The target is an AAA family ATPase from Fulvivirga.

Target sequence: MIIGIGGMSRAGKTTFSKRLAQYLGSENTIIFHQDDYVKPEDEVPYINERLDWDHPEAMDYEGLIQAIKNADSGNVIVEGILVFFNSELRNMFDKKILMEVEKSTFLARKRVDKRWGPEPEWFIEHIWQSYQQFGKPEDFKDYILIKENDELDLKPIFN

Starting binder sequence: MEELLRRRRAALAAAPPEDLFAVYQESLREAEAAAGSMTLGEQIELRRQIFRIFGSRYLRERNQ

Modelled complex:
């Protein structure tokens, strides 16, 4: 089974992916993180003077797809902000999970995060708008939506 | 080139998040300083590897 998990930055995708892998059997499940599949420096776009990591051109979809095809596991989890953008990758998924957070939650988390130095408000807004444009599917048919603080029972979905 | 990459990979892996960008820029400066001992292809590949290590670390930290 190949499972796609999408959602905004800090929506809990990585934590949920680990929980799901444990539920499916950790020894027979591999997790791919889209954030490990970045394009070379000369192929990543800029927005003003900042690297635009939130644009699909920043992501190495070909490398990620090849890694999934080479996986030697009964279950594969693929998690990332932009995993539903690329049609070839999206069509590989047997289950599609979208983890949603409210804009107010995203803004609150981003504004208190000082690890990256000062981030101007236009850049924080850009990250949100890029997700709205590229990270969300065009329709939600066949998607499992998880909202912030939802308690999801995995048994009806995967068994 | 291998020794330089090994040292910069270790430095980028050990950097706390608030220092990551500064360590990345230091890694680029060291690669540029070593350019006289490398072919153009080696220079390009070294900078690409440093960038991928930096980029993946940044995104993994930012998005979790």
């Amino acid at each position: 089974m190949i499972i796609g998990i999408g959602g905004m930055s800090r929506a809990g995708k990585t934590t949920f992916s680990k929980r799901l892998a444990q539920y499916l059997g950790s020894e027979n499940t591999i997790i791919f993180h889209q954030d490990d599949y970045v394009k070379p420096e000369d192929e990543v776009p800029y927005i003003n003077e900042r690297l635009d990591w939130d644009h699909p051109e920043a992501m190495d979809y070909e490398g990620l797809i090849q890694a999934i095809k080479n996986a030697d596991s009964g279950n594969v989890i693929v998690e990332g902000i932009l995993v539903f953008f690329n049609s070839e990758l999206r069509n590989m998924f047997d289950k599609k999970i979208l983890m949603e957070v409210e804009k107010s939650t995203f803004l609150a988390r981003k504004r208190v995060d000082k690890r990256w130095g000062p981030e101007p408000e236009w850049f924080i807004e850009h990250i949100w708008q890029s997700y709205q444009q590229f990270g969300k599917p065009e329709d939600f048919k066949d998607y499992i939506l998880i909202k912030e603080n939802d308690e999801l029972d995995l048994k009806p979905i995967f068994n | 080139m291998e020794e330089l990459l090994r040292r910069r990979r270790a430095a980028l892996a050990a950097a706390p998040p608030e220092d990551l960008f500064a360590v990345y820029q230091e890694s680029l400066r060291e690669a540029e300083a070593a350019a006289g001992s490398m072919t153009l292809g080696e220079q390009i590949e070294l900078r690409r590897q440093i960038f991928r290590i930096f980029g993946s670390r940044y995104l993994r930290e930012r998005n979790q």

All structures and effects on binding are computed, not measured.

## Variant 1

The binder substitutions P17K, R48N and R60K are predicted to reduce binding sharply relative to the starting design, which remains the incumbent. In binder helix 2, K17 loses proline's contact with target W116. In helix 3, neutral N48 forfeits a salt bridge to target D42, while K60 keeps its bridge to target D36 but leaves D35.

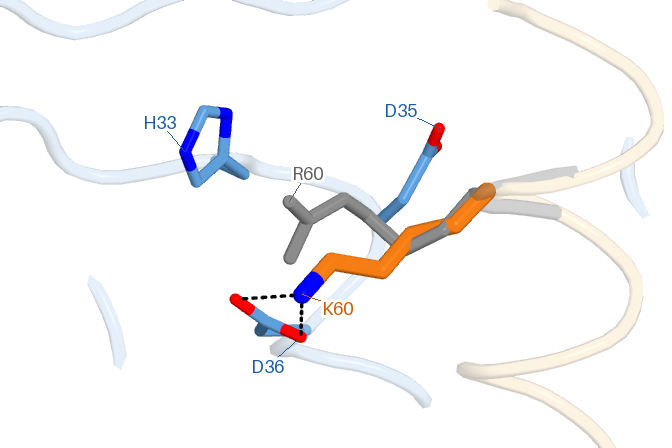
R60K near target H33, D35 and D36, with the old side chain gray, the new one orange and target residues blue. These views use one predicted model apiece and draw its polar contacts as dashes; some don't hold up in repeat predictions, and the text doesn't count them.

## Variant 2

F51L, R52K and R62Q seem to diminish predicted affinity greatly, and no reliable binding mode emerges. In the incumbent, binder F51 lies against target P40, E41, V44, L51 and W53, a patch that leucine may underfill. Glutamine cannot reproduce the salt bridge from binder R62 to target D54.

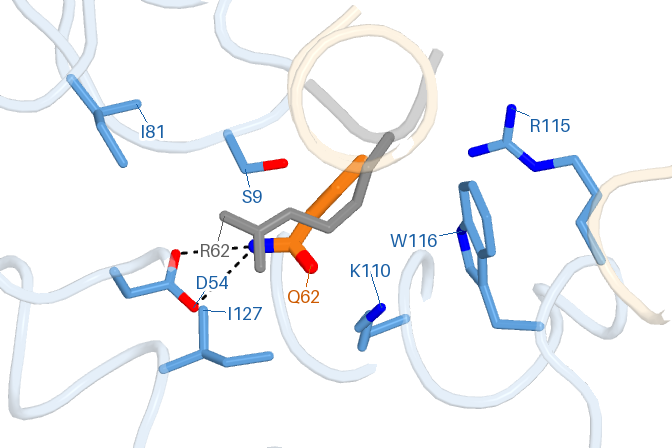
R62Q near target S9, D54 and W116.

## Variant 3

Given Y24M, Y58I and R62F, the variant is expected to bind far more weakly than the incumbent. Its placement is uncertain. Binder Y24 only grazes the target, so likelier causes are the loss of the Y58 ring against target W53 and W116, and of the charge facing target D54.

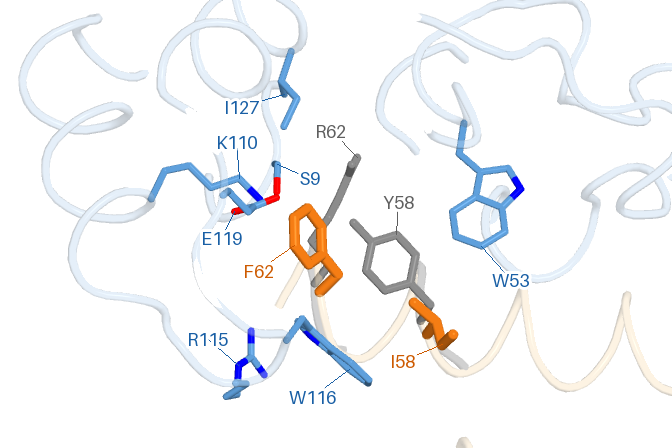
R62F and Y58I near target W53, K110 and W116.

## Variant 4

The predicted effect of S56V, Y58D and E61N is much weaker binding, without a dependable pose. Valine lacks the hydroxyl with which binder S56 can bond to the target D35 backbone. Aspartate puts charge where tyrosine met two target tryptophans, and asparagine cannot salt-bridge to target R115.

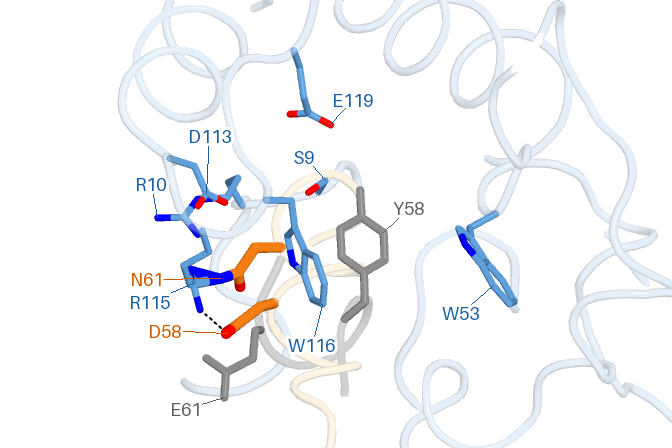
Y58D and E61N near target W53, R115 and W116.

## Variant 5

R48P, F51L and N63H appear to lower modelled affinity severely, leaving the complex unresolved. Proline may distort binder helix 3, and position 51 again loses its ring. Histidine may also fit poorly where binder N63 hydrogen-bonds to target S9 and D35.

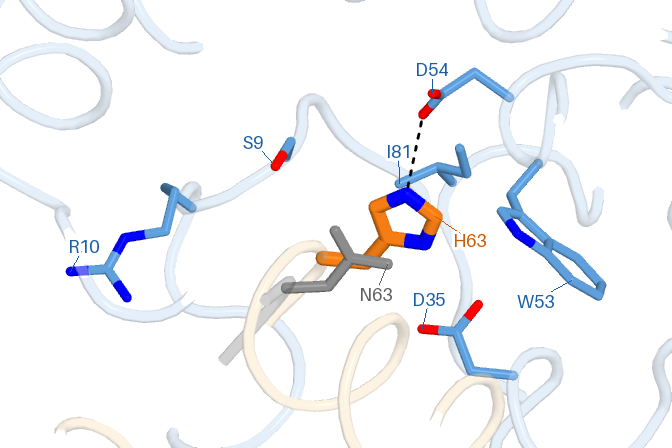
N63H near target S9, R10 and D35.

## Variant 6

With L20F, F21L and R52M, the variant is expected to bind better and becomes the incumbent. Binder F20 rests on target W116, which leucine hardly reached. Flexible, nonpolar M52 extends arginine's contact with target V38 to K39 and P40, while binder position 21 makes no lasting contact. Broader packing may help, but no substitution is isolated.

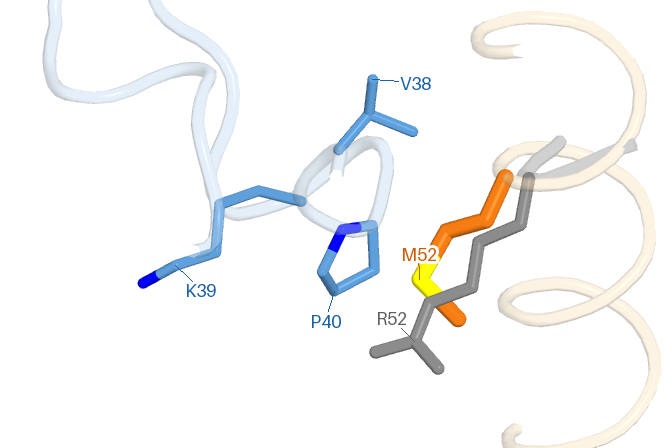
R52M beside target V38, K39 and P40.

## Variant 7

F20Y, R48P and R60M are predicted to reduce binding. Binder Y20 still meets target W116, but P48 gives up salt bridges to target D42 and E43, and M60 gives up the one to D36. Removing two positive charges from this acidic surface plausibly explains the decline.

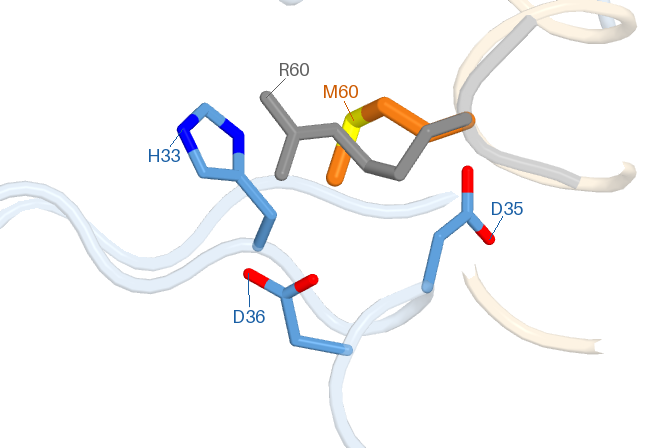
R60M near target H33, D35 and D36.

## Variant 8

F51M, M52N and R60K seem to cost much of the predicted affinity, and no pose is trustworthy. Methionine lacks the flat face that binder F51 presents to the target patch around W53. Short, polar asparagine probably covers the target's V38 to P40 loop less well.

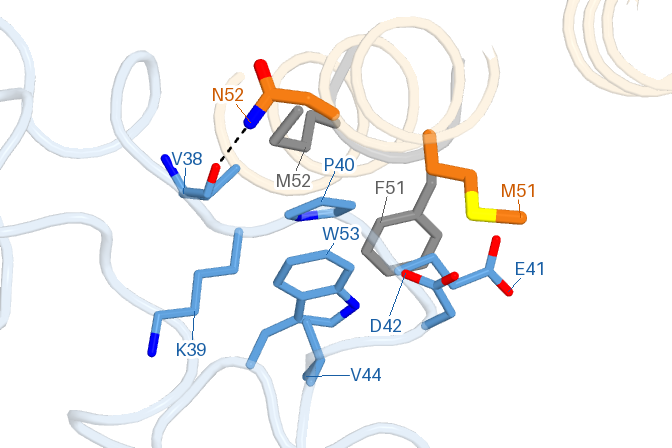
F51M and M52N near target V38, P40, V44 and W53.

## Variant 9

Given F51M, R60Y and R62H, predicted binding falls far short of the incumbent's, again with no clear pose. Besides the ring at position 51, the binder loses the arginines paired with target D36 and D54. Neither tyrosine nor mostly neutral histidine replaces their charge.

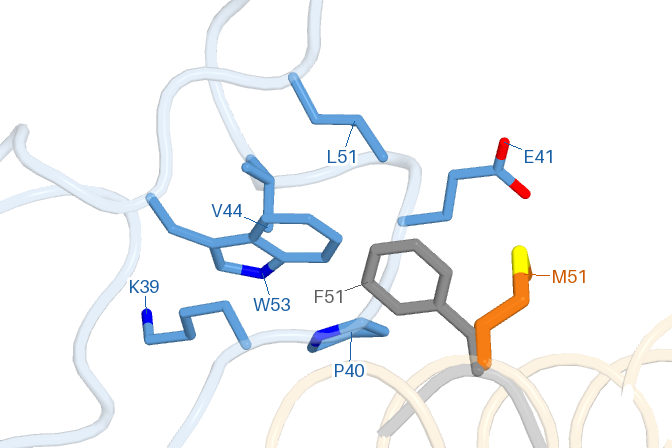
F51M near target P40, V44, L51 and W53, with the variant laid onto the earlier design's pose.

## Variant 10

What R48V, F51T and Y58I do to predicted binding is weaken it drastically. Binder V48 makes no salt bridges, T51 retains only target E41, and I58 keeps target W116 but loses W53. The smaller side chains thus withdraw two contacts from W53, suggesting that this tryptophan is an important anchor.

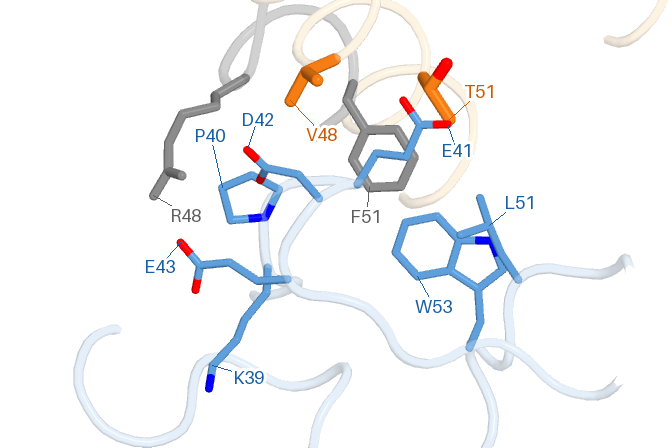
F51T and R48V near target P40, E41, D42 and W53.

## Variant 11

F20L, A31V and Q64R seem to enhance predicted affinity, and this variant becomes the incumbent. The restored binder L20 only brushes target W116, so phenylalanine is dispensable. V31 has no steady target contact, and terminal R64 keeps the backbone hydrogen bond to target R10. Binder R62 and N63 gain contacts with target S9, but the substituted side chains offer no clear explanation.

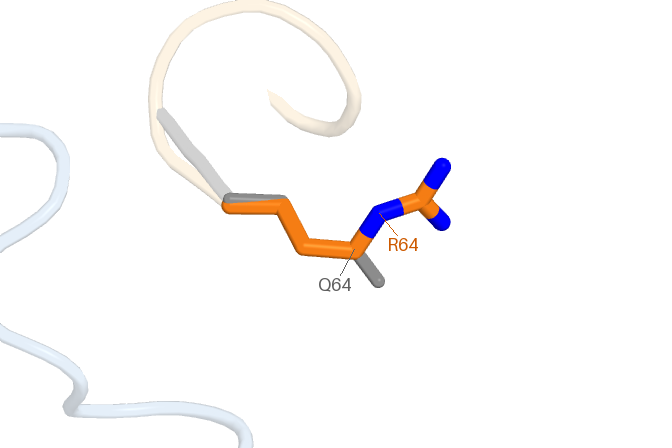
Q64R, with no target residue close enough to be drawn.

## Variant 12

With R48E, E61Q and R62S, the variant is expected to bind far less well, and its pose is indeterminate. Binder E48 would bring negative charge toward target D42 and E43. The other two substitutions remove the charges paired with target R115 and D54.

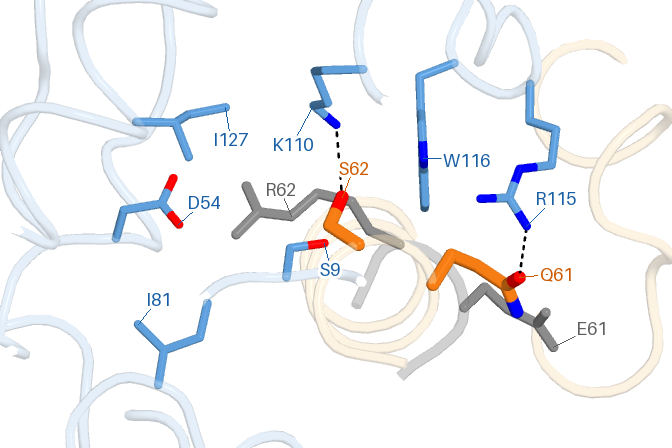
R62S and E61Q near target D54, R115 and W116.

## Variant 13

E18P, S56T and E61D are predicted to impair binding heavily. Binder T56 touches target D36 and V38 but loses serine's hydrogen bonds, and binder R60 loses packing nearby. D61 keeps its backbone bond to target R115 but not the salt bridge, probably because aspartate is shorter. Binder position 18 remains peripheral.

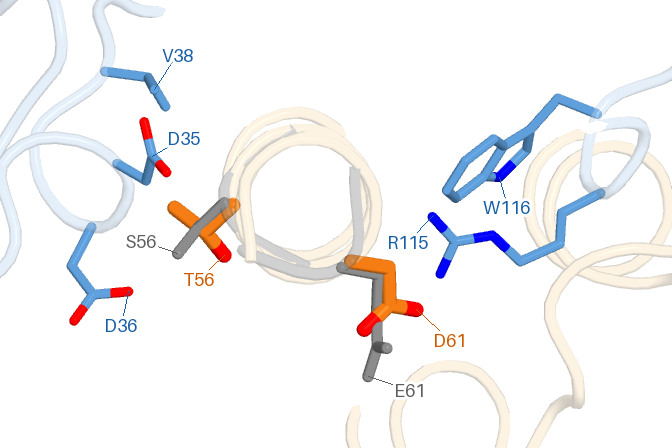
S56T and E61D near target D35, D36 and R115.

## Variant 14

E18D, R62K and N63R appear to diminish modelled affinity greatly. Binder K62 trades target D54 for E119 and sits near positively charged K110. R63 forms salt bridges to target D35 and D54 but loses asparagine's bonds to S9 and R10. The new ion pairs apparently cannot make up for the original network.

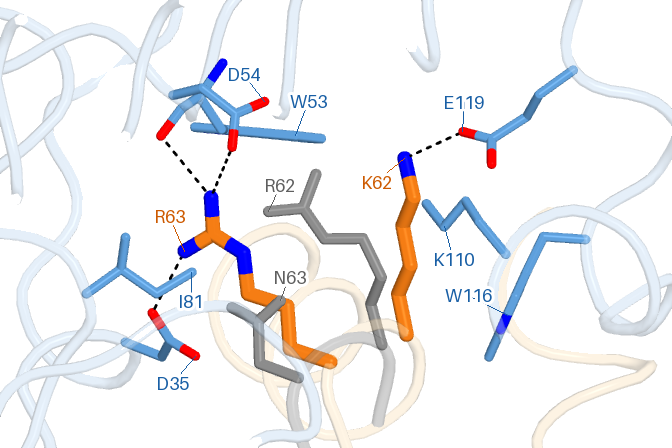
R62K and N63R near target D35, D54, K110 and E119.

## Variant 15

Given S37G, L40P and M52R, predicted binding roughly equals that of the incumbent, which is retained. Binder positions 37 and 40 make no persistent target contact. R52 covers target V38, K39 and P40 as methionine did, adding a hydrogen bond to the V38 backbone and a salt bridge to target D60. Either long side chain seems suitable.

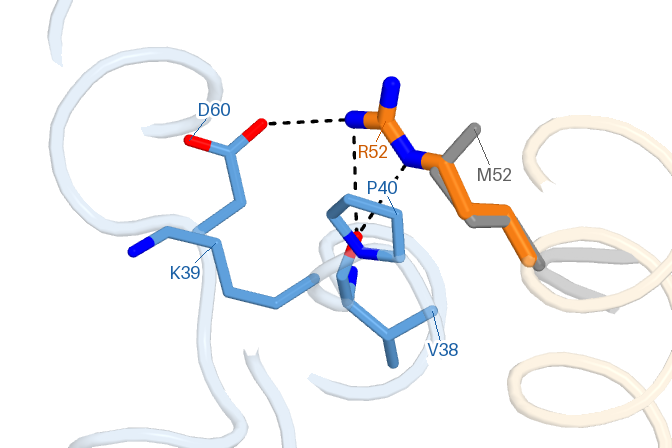
M52R near target V38, K39, P40 and D60.

## Variant 16

The predicted effect of R48N, E61D and R62E is a large loss of binding. Binder N48 and D61 lose the salt bridges to target D42, E43 and R115. E62 pairs with target R10 and K110, but abandons D54 and approaches negatively charged D113.

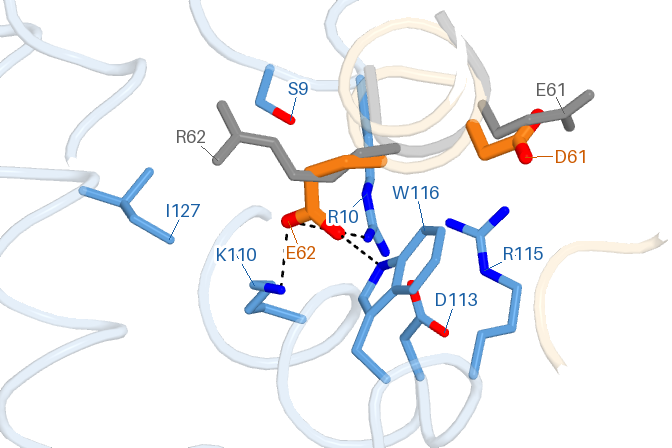
R62E and E61D near target R10, K110, D113 and R115.

## Variant 17

E18Q, S56A and R64Q seem to leave predicted affinity intact, and the incumbent stays. Binder A56 rests against target D36 without serine's hydrogen bonds, so small size may matter more than the hydroxyl. Binder Q64 keeps the backbone bond to target R10 and touches T14, while Q18 stays marginal.

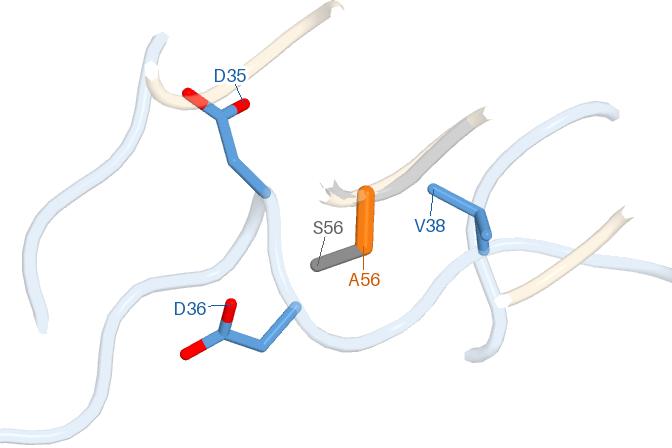
S56A beside target D35, D36 and V38.

## Variant 18

With E18I, M52D and E61R, the variant is expected to bind much more weakly and cannot be placed reliably. Binder R61 would face target R115 with like charge, replacing an attraction with repulsion. D52 puts a short acid where long side chains covered the target's V38 to P40 loop.

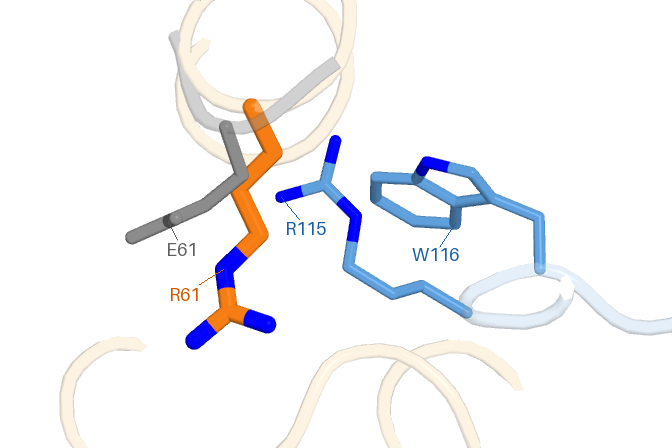
E61R near target R115 and W116.

## Final design and target preferences

Variant 11 is the best design overall, with a confidently modelled interface and stronger predicted binding than the start. It carries F21L, A31V, R52M and Q64R.

Final binder sequence: MEELLRRRRAALAAAPPEDLLAVYQESLREVEAAAGSMTLGEQIELRRQIFMIFGSRYLRERNR

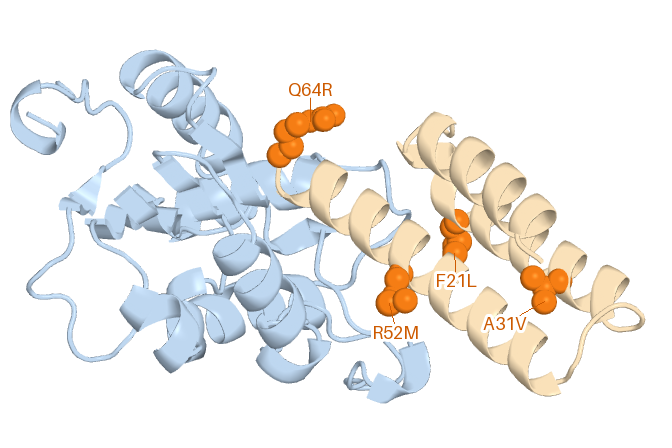
The final complex, with the target pale blue, the binder pale orange and side chains that differ from the start as orange spheres.

Binder helix 3 carries most of the interface. Because every variant combines substitutions, individual preferences are inferences. The predictions favor aromatic F51 in the patch formed by target P40, V44, L51 and W53, and Y58 against target W53 and W116. Binder F54 and L59 also contact W53, and P17 contacts W116.

Around this core, the predictions favor matched charges: binder R48 for target D42 and E43, R60 for D36, R62 for D54, and E61 for R115. Binder N63 supplies hydrogen bonds to target S9, R10 and D35. Binder position 52 suits a long methionine or arginine, and position 56 a small serine or alanine, while positions 20 and 64 tolerate some change.

The changes to avoid, on these predictions, are replacing the rings at binder positions 51 and 58, branching position 56, and neutralizing or reversing the paired charges. Even swaps that preserve charge, arginine to lysine or glutamate to aspartate, appear only in variants predicted to bind far worse, suggesting that reach and shape matter too.